A tyrosine on one of the target's strands is the landmark of this site, with both a helix and a strand of the starting binder leaning on it. The target is a DUF421 domain-containing protein from Peribacillus, possibly a single domain of it, and the binder is a 90-residue miniprotein. All structures and binding outcomes here are computed, not measured.

Target: MKKLLKGHSSLIIRNGELDIKQMKKNHLEIEQVRTMLRKQGVFILREVRDLYLEPGGDISVKLHSKAGSVTPDMLDLNPRDEAPSTLVIEEGQIKEEELRSVKKSKEWLLEGLQKRNYKKIEDILYGEWSETDGFYIQPYPKENSHIHQKT

Starting binder: MRRLRRIIRTILRILKILMEDYENGEEEPTVFLFNGQYFALDENGNLVIIPAEVARRKDKEYWKENAIILSPEETRALYEMLSEELEKEQ

The predicted pose of the binder on its target:
């Protein structure tokens, strides 16, 4: 009995950020996370506040505030259900075929990243884009913050 | 049976988080999506469960007819009932 109650969820997205260690522990790739979310009707990672992986492989998704309204008007949940994002950066690499599918060049992507102070593609864990919402970027965690201390 | 037990456990955890976030006055309202259903507490602490398919409609009458709405007392009773069910089915 108590051993069956010891099963617990794994927090794959925490406060909007993919948890690399939890993904590795659960053998999850970013594309798999996006697939699980799309099966639930979530096509935009930006909408996800927390993602729990339950025992047995189901997910439960805690959504951000715009999706959190409970009245009928509040549950007119997001125009994003019909305008899915495109994965343009995965684990430090440009998704070139995905860029082609939205008719954007590598140069366009690099310029967009530079405007957001991202100089190295290798520093980015996850990048998605849509025409309506723009870029949503999660960098890899920084190991060393001494660079910031000198100023 | 095992699938049903896992679903019940997930629903219990969702309810616990919803109730805790509500009681703590979390700035961002909490909404869960699980098994094709939205779960949330409204401003009065009522539990609202509604199929995502129903929520996508613009018809407020259809929404009202297909949402499950439980008072705070009913929500706590549901939580306790499901908790007891998990304990019995070991």
């Amino acid at each position: 009995m108590k051993k069956l109650l010891k099963g617990h969820s794994s927090l794959i997205i925490r406060n909007g950020e993919l948890d690399i260690k939890q993904m590795k522990k659960n053998h999850l790739e970013i594309e798999q996370v996006r697939t699980m979310l799309r099966k639930q009707g979530v096509f935009i990672l930006r909408e996800v506040r927390d993602l729990y992986l339950e025992p047995g492989g189901d997910i439960s998704v805690k959504l951000h505030s715009k999706a959190g309204s409970v009245t009928p008007d509040m549950l007119d949940l997001n125009p994003r259900d019909e305008a899915p994002s495109t994965l343009v950066i995965e684990e430090g690499q440009i998704k070139e075929e995905e860029l082609r599918s939205v008719k954007k060049s590598k140069e366009w992507l690099l310029e967009g990243l530079q405007k957001r102070n991202y100089k190295k593609i290798e520093d980015i864990l996850y990048g998605e884009w849509s025409e309506t919402d723009g870029f949503y970027i999660q960098p890899y965690p920084k190991e060393n913050s001494h660079i910031h201390q000198k100023t | 049976m095992r699938r049903l037990r896992r679903i019940i456990r997930t629903i219990l955890r969702i309810l616990k988080i919803l109730m805790e976030d509500y009681e703590n006055g979390e700035e961002e309202p909490t909404v869960f999506l699980f098994n094709g259903q939205y779960f949330a507490l409204d401003e009065n602490g009522n539990l609202v469960i509604i199929p995502a398919e129903v929520a996508r409609r613009k018809d407020k009458e259809y929404w009202k007819e297909n949402a499950i709405i439980l008072s705070p007392e009913e929500t706590r009773a549901l939580y306790e009932m499901l908790s007891e069910e998990l304990e019995k089915e070991q």

That tyrosine is Tyr52. Each trial edits the incumbent, the best design so far. Edited residues are always the binder's, and the partners they touch are the target's.

## Trial 1: positions 17 and 32

Ile17 to Val comes with Phe32 to Tyr. Both original residues rest on Tyr52, and Phe32 also meets Val61 and Lys62.

The predicted effect on binding is a reduction, so the incumbent stays. The variant cannot be placed reliably on the target. A shorter side chain and an added hydroxyl might each disturb the packing around Tyr52.

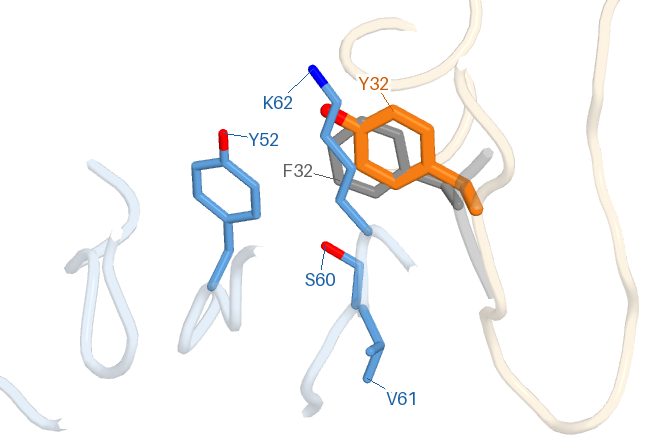
Phe32 to Tyr near target Tyr52 and Lys62, with the old side chain gray, the new one orange and target residues blue. Each close-up shows one of several predicted models, with close polar atoms joined by dashes; only those that persist from model to model count as bonds in the text.

## Trial 2: positions 6 and 35

Arg6 to Asn changes a helix residue lying against Pro55 and Gly56. Asn35 to Arg changes a loop residue that grazes Gln40.

The change helps predicted binding, and both edits carry forward. Asn6 keeps only Pro55, while Arg35 hydrogen bonds to Gln40 through its backbone and forms a salt bridge with Asp58. That charge pairing may contribute, though neither edit is tested alone.

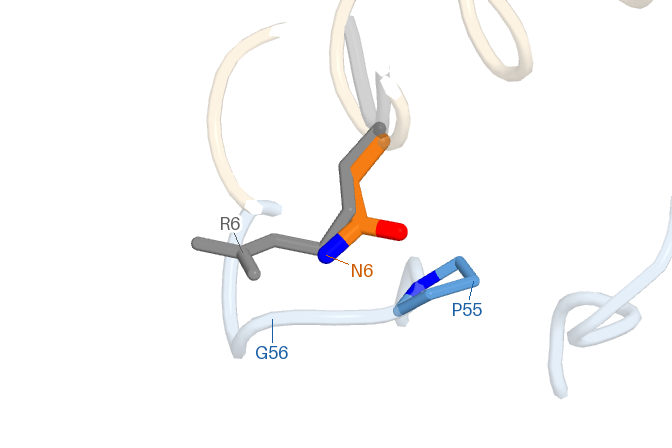
Arg6 to Asn beside target Pro55 and Gly56.

## Trial 3: positions 38 and 60

Tyr38 to Leu alters a strand residue touching Leu63 and Leu77. Lys60 to Glu reverses a helix charge paired with Asp73.

The modelled interaction is reinforced, and this becomes the incumbent. Leu38 only brushes Leu75, and Glu60 rests on Pro72. Those contacts hardly explain the gain, which may come from the binder's loop resettling: its Glu27 and Pro29 gain backbone hydrogen bonds to target Gly68 and Ser65.

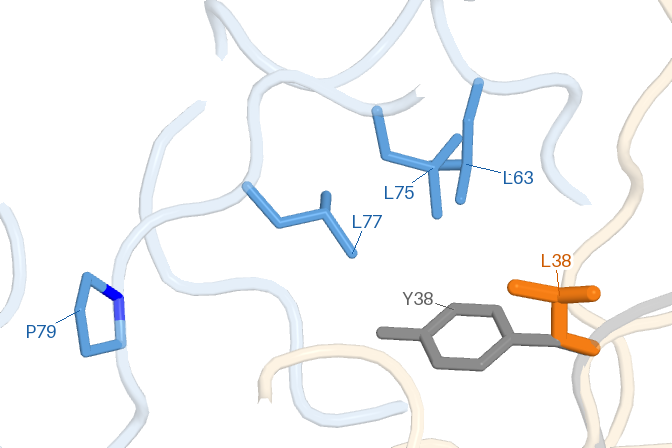
Tyr38 to Leu near target Leu63, Leu75 and Leu77.

## Trial 4: positions 31 and 33

Val31 to Arg and Leu33 to Ile fall on the binder's first strand, whose backbone pairs with Leu63 and Val61. Val31 also contacts Met74 and Leu75.

The computed effect is a large reduction, and both are dropped. The strand pairing survives and Ile33 adds packing, but Arg31 leaves the hydrophobic patch and sits near Lys66. Lost nonpolar contact and like-charge repulsion are plausible causes.

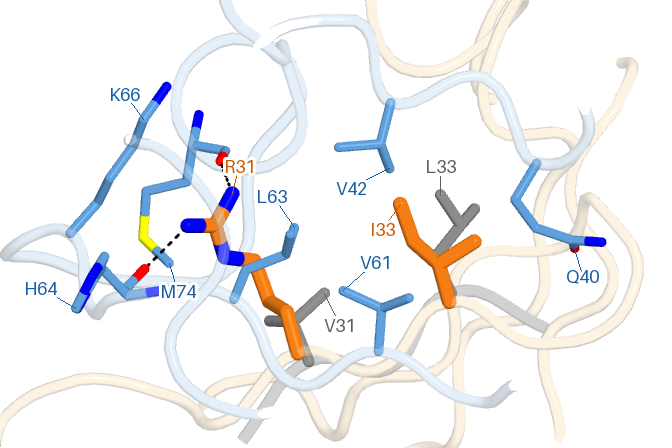
Val31 to Arg and Leu33 to Ile, with target Val61, Leu63, Lys66 and Met74.

## Trial 5: positions 34 and 56

Phe34 to Leu replaces a ring lying along Asp58, Ile59 and Ser60. Arg56 to His replaces a helix residue that forms a salt bridge with Glu47, hydrogen bonds to the Gly41 and Asn78 backbones, and touches Leu77 and Arg80.

The change badly hurts predicted binding, so neither stays. Leu34 keeps only Ser60, and His56 just skims Asp76. Histidine, shorter and mostly uncharged, probably cannot sustain arginine's network.

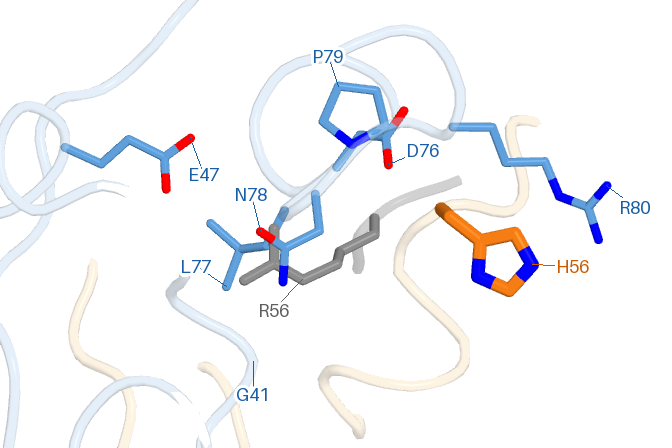
Arg56 to His among target Gly41, Glu47, Asp76 and Asn78.

## Trial 6: positions 35 and 43

Arg35 to Leu alters the residue bonded to Gln40 and Asp58. Glu43 to Tyr alters a loop residue that lightly touches Ser69 and Val70.

The modelled interaction is severely undermined, and the incumbent stands. Leu35 keeps the Gln40 bond but loses the salt bridge, although binder Arg3 now pairs with Asp58. Tyr43 settles against Ser69. These contacts leave the cause unclear.

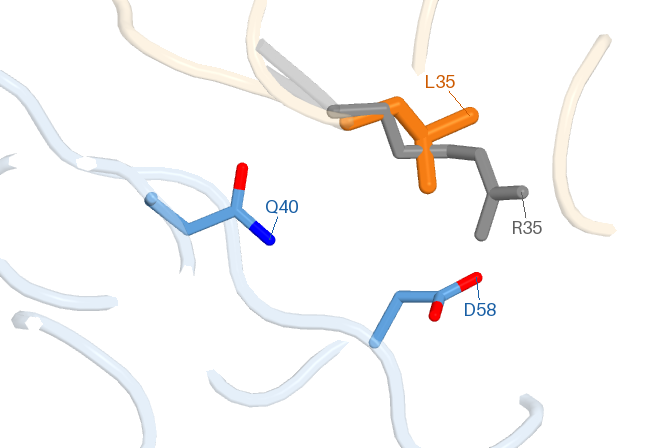
Arg35 to Leu beside target Gln40 and Asp58.

## Trial 7: positions 28 and 40

Glu28 to Ala trims a loop residue that pairs with Arg49 and touches Lys66 and Ala67. Ala40 to Thr enlarges a strand residue facing Val70.

The predicted effect is an improvement, and both are adopted. Ala28 retains Lys66, Thr40 stays on Val70, and binder Lys58 reaches target Pro72. Threonine suits strands and may fit Val70 more snugly, while the Arg49 salt bridge looks dispensable.

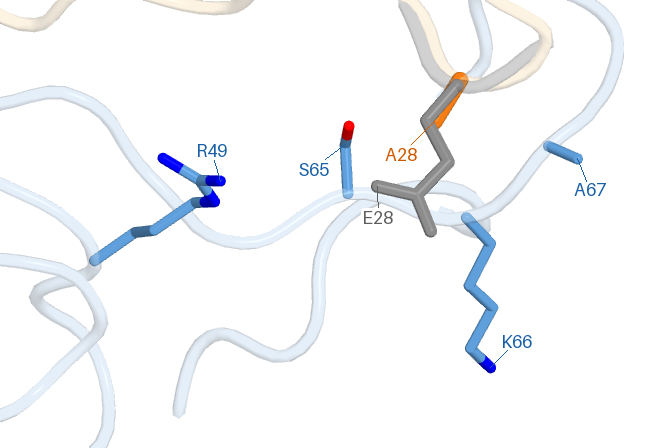
Glu28 to Ala near target Arg49, Lys66 and Ala67.

## Trial 8: positions 30 and 56

Thr30 to Asn changes a loop contact with Lys62. Arg56 to Lys changes the partner of Glu47, Gly41 and Asn78.

The change sharply hurts computed binding and is discarded. Asn30 still meets Lys62. Lys56 holds Gly41 and Leu77 but loses Glu47, Asn78 and Arg80. Charge alone seems insufficient, as arginine's broad guanidinium group can bond in more directions.

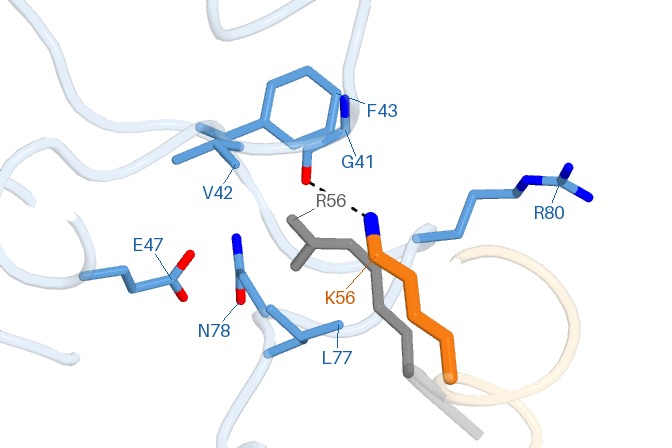
Arg56 to Lys among target Gly41, Glu47, Leu77 and Asn78.

## Trial 9: positions 28 and 56

Ala28 to Met lengthens the residue against Lys66, and Arg56 to Gln again changes the partner of Glu47.

The predicted interaction is heavily undermined, leaving the incumbent in place. Met28 adds Ala67, but Gln56 merely grazes Leu77 and Asn78. As with histidine and lysine, the Glu47 salt bridge disappears, making arginine's removal the likely common cause.

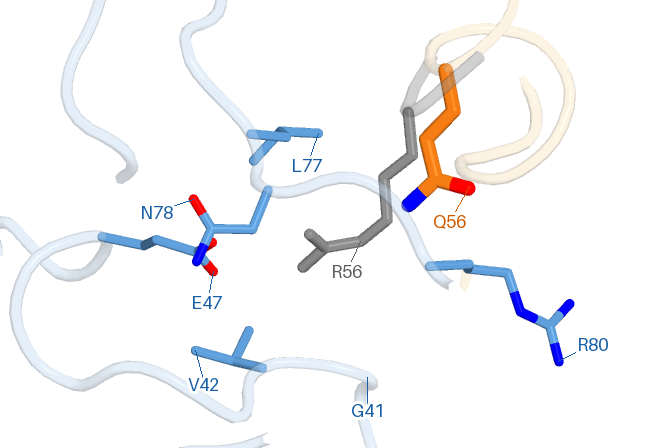
Arg56 to Gln near target Glu47, Leu77 and Asn78.

## Trial 10: positions 29 and 63

Pro29 to His changes a loop residue that bonds to Ser65 and touches Val70 and Met74. Trp63 to Val shrinks a helix residue spanning Val70, Thr71 and Pro72.

The modelled effect is a steep reduction, and neither is kept. His29 retains proline's contacts and bonds to Gly68, although binder Glu27 loses its own bond there. Val63 reaches only Pro72. Losing the broad indole, proline's rigidity or both could be responsible.

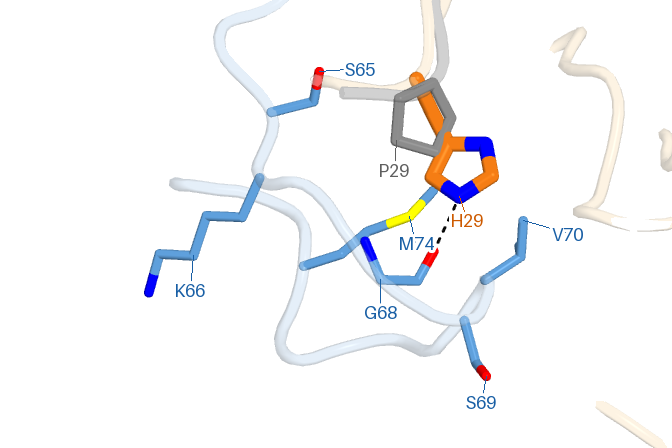
Pro29 to His beside target Ser65, Gly68, Val70 and Met74.

## Trial 11: positions 36 and 79

Gly36 to Gln adds a side chain where the binder's loop backbone bonds to Gln40. Tyr79 to Gln changes a helix residue with a faint Leu5 contact.

The change is roughly neutral for predicted binding, so the incumbent remains. Gln36 keeps its bond, leans on Gln40 and adds a bond to the Lys39 backbone, while Gln79 has no stable partner. The new polar contact may only replace one with water.

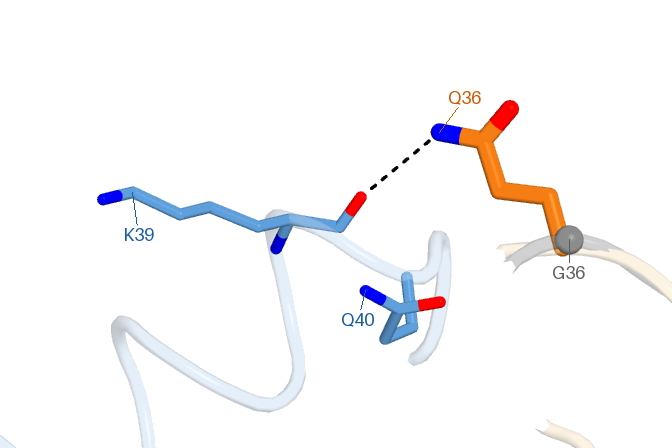
Gly36 to Gln beside target Lys39 and Gln40.

## Trial 12: positions 12 and 35

Leu12 to Ile reshapes a helix contact with Leu5. Arg35 to Leu revisits the partner of Gln40 and Asp58.

The computed interaction is essentially undisturbed, and the incumbent is retained. Ile12 has no lasting contact, Leu35 keeps the Gln40 bond, and binder Arg3 again takes over Asp58. Arg35 therefore looks replaceable, which casts suspicion on Glu43 to Tyr in trial 6, though the background differs.

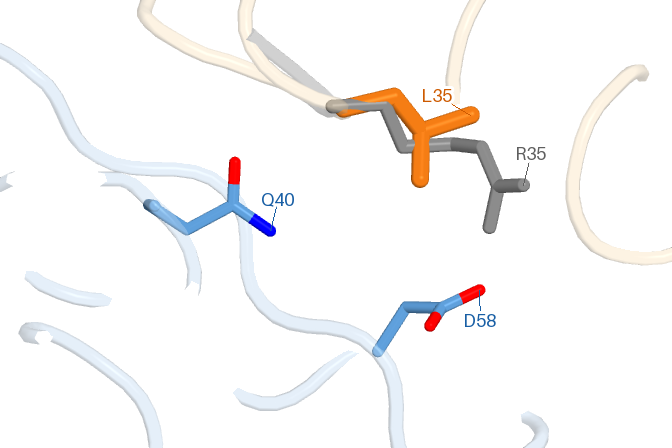
Arg35 to Leu near target Gln40 and Asp58.

## Trial 13: positions 38 and 63

Leu38 to Tyr restores the original residue beside target Leu63. Trp63 to Ile changes the binder's cover over Val70, Thr71 and Pro72.

The predicted effect is a large reduction, and both are set aside. Tyr38 adds Leu75, but Ile63, like valine, reaches only Pro72. An aliphatic side chain probably covers too little of this stretch.

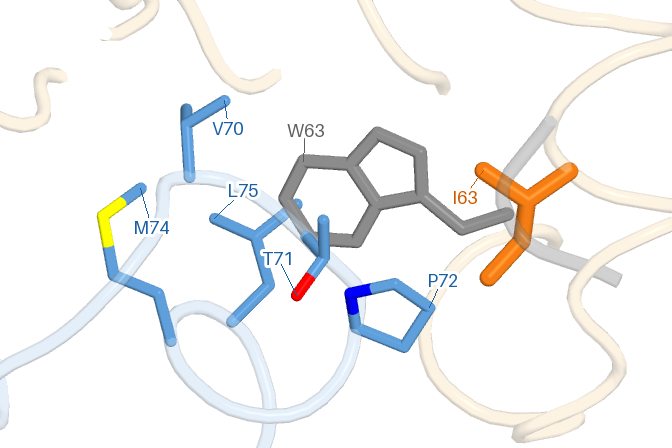
Trp63 to Ile against target Val70, Thr71 and Pro72.

## Trial 14: positions 9 and 29

Arg9 to Gly removes a helix side chain that brushes Leu4. Pro29 to Leu changes the residue against Ser65, Val70 and Met74.

The change hurts modelled binding and is not adopted. Gly9 has no steady partner. Leu29 keeps proline's contacts and adds a backbone bond to Lys66, yet binder Glu27 loses target Gly68, as with histidine. Proline may set the loop's shape, and glycine may also loosen the helix.

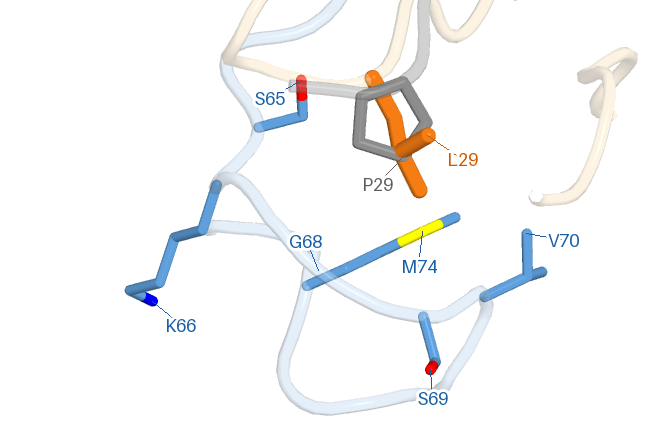
Pro29 to Leu among target Ser65, Lys66, Val70 and Met74.

## Trial 15: positions 33 and 63

Leu33 to Arg puts a charge on the strand paired with Val61. Trp63 to Phe offers a smaller ring to Val70, Thr71 and Pro72.

The predicted interaction is strongly undermined, so the incumbent holds. Arg33 keeps the pairing and reaches Gln40 and Gly41, while binder Arg56 loses Gly41 and Glu47, suggesting that the arginines compete. Phe63 touches Pro72 and Leu75 but misses Val70 and Thr71.

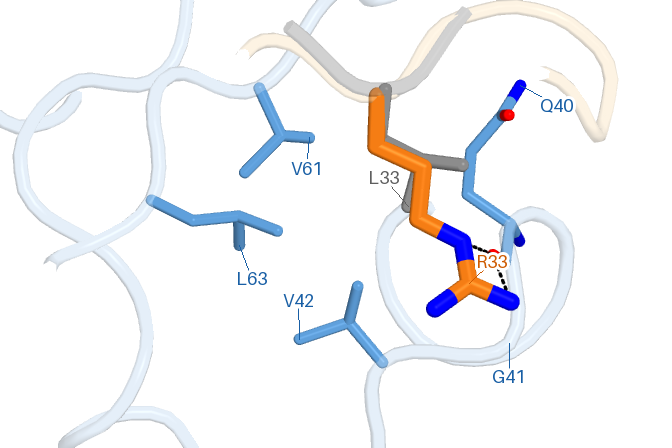
Leu33 to Arg near target Gln40, Gly41 and Val61.

## Trial 16: positions 21 and 79

Asp21 to Gln and Tyr79 to His change helix residues in marginal contact with Lys62 and Leu5, respectively.

The computed effect is about neutral, and the incumbent stays. Neither replacement finds a consistent partner, so both positions seem peripheral.

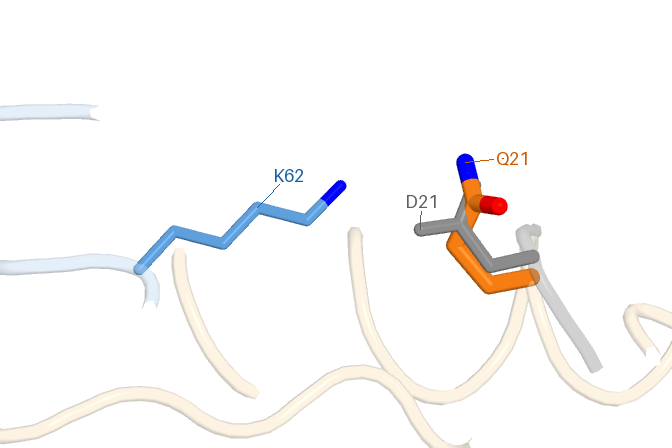
Asp21 to Gln near target Lys62.

## What this target wants

The best design comes from trial 7 and is predicted to bind far better than the start, with a confidently modelled interface. It carries Arg6 to Asn, Glu28 to Ala, Asn35 to Arg, Tyr38 to Leu, Ala40 to Thr and Lys60 to Glu.

Final binder: MRRLRNIIRTILRILKILMEDYENGEEAPTVFLFRGQLFTLDENGNLVIIPAEVARRKDEEYWKENAIILSPEETRALYEMLSEELEKEQ

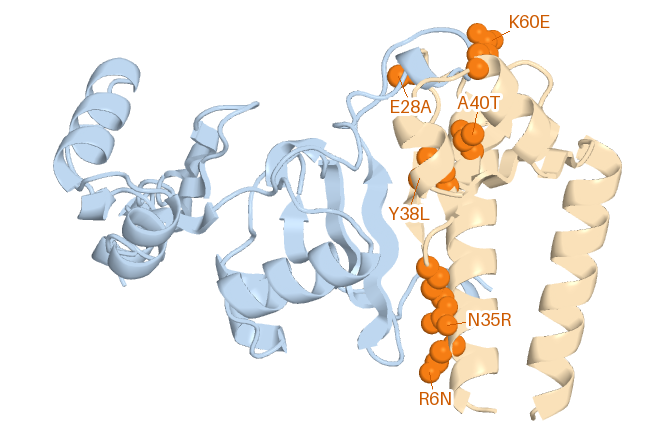
The whole final complex, with the target pale blue, the binder pale orange and side chains that differ from the start as orange spheres.

Because edits come in pairs, individual preferences are inferences. The predictions favor a binder strand paired with target Val61 and Leu63, with nonpolar side chains at 31 and 33 and Phe32 against target Tyr52. They most consistently favor binder Arg56, tying together target Glu47, Gly41 and Asn78, and binder Trp63, covering target Val70 to Pro72. Binder Pro29 appears to support the loop's bond to target Gly68.

Binder positions 12, 21, 35, 36 and 79 look tolerant. The predictions argue against arginine at 31 or 33, smaller residues at 56 or 63, and trading those contacts for extra salt bridges at the edges.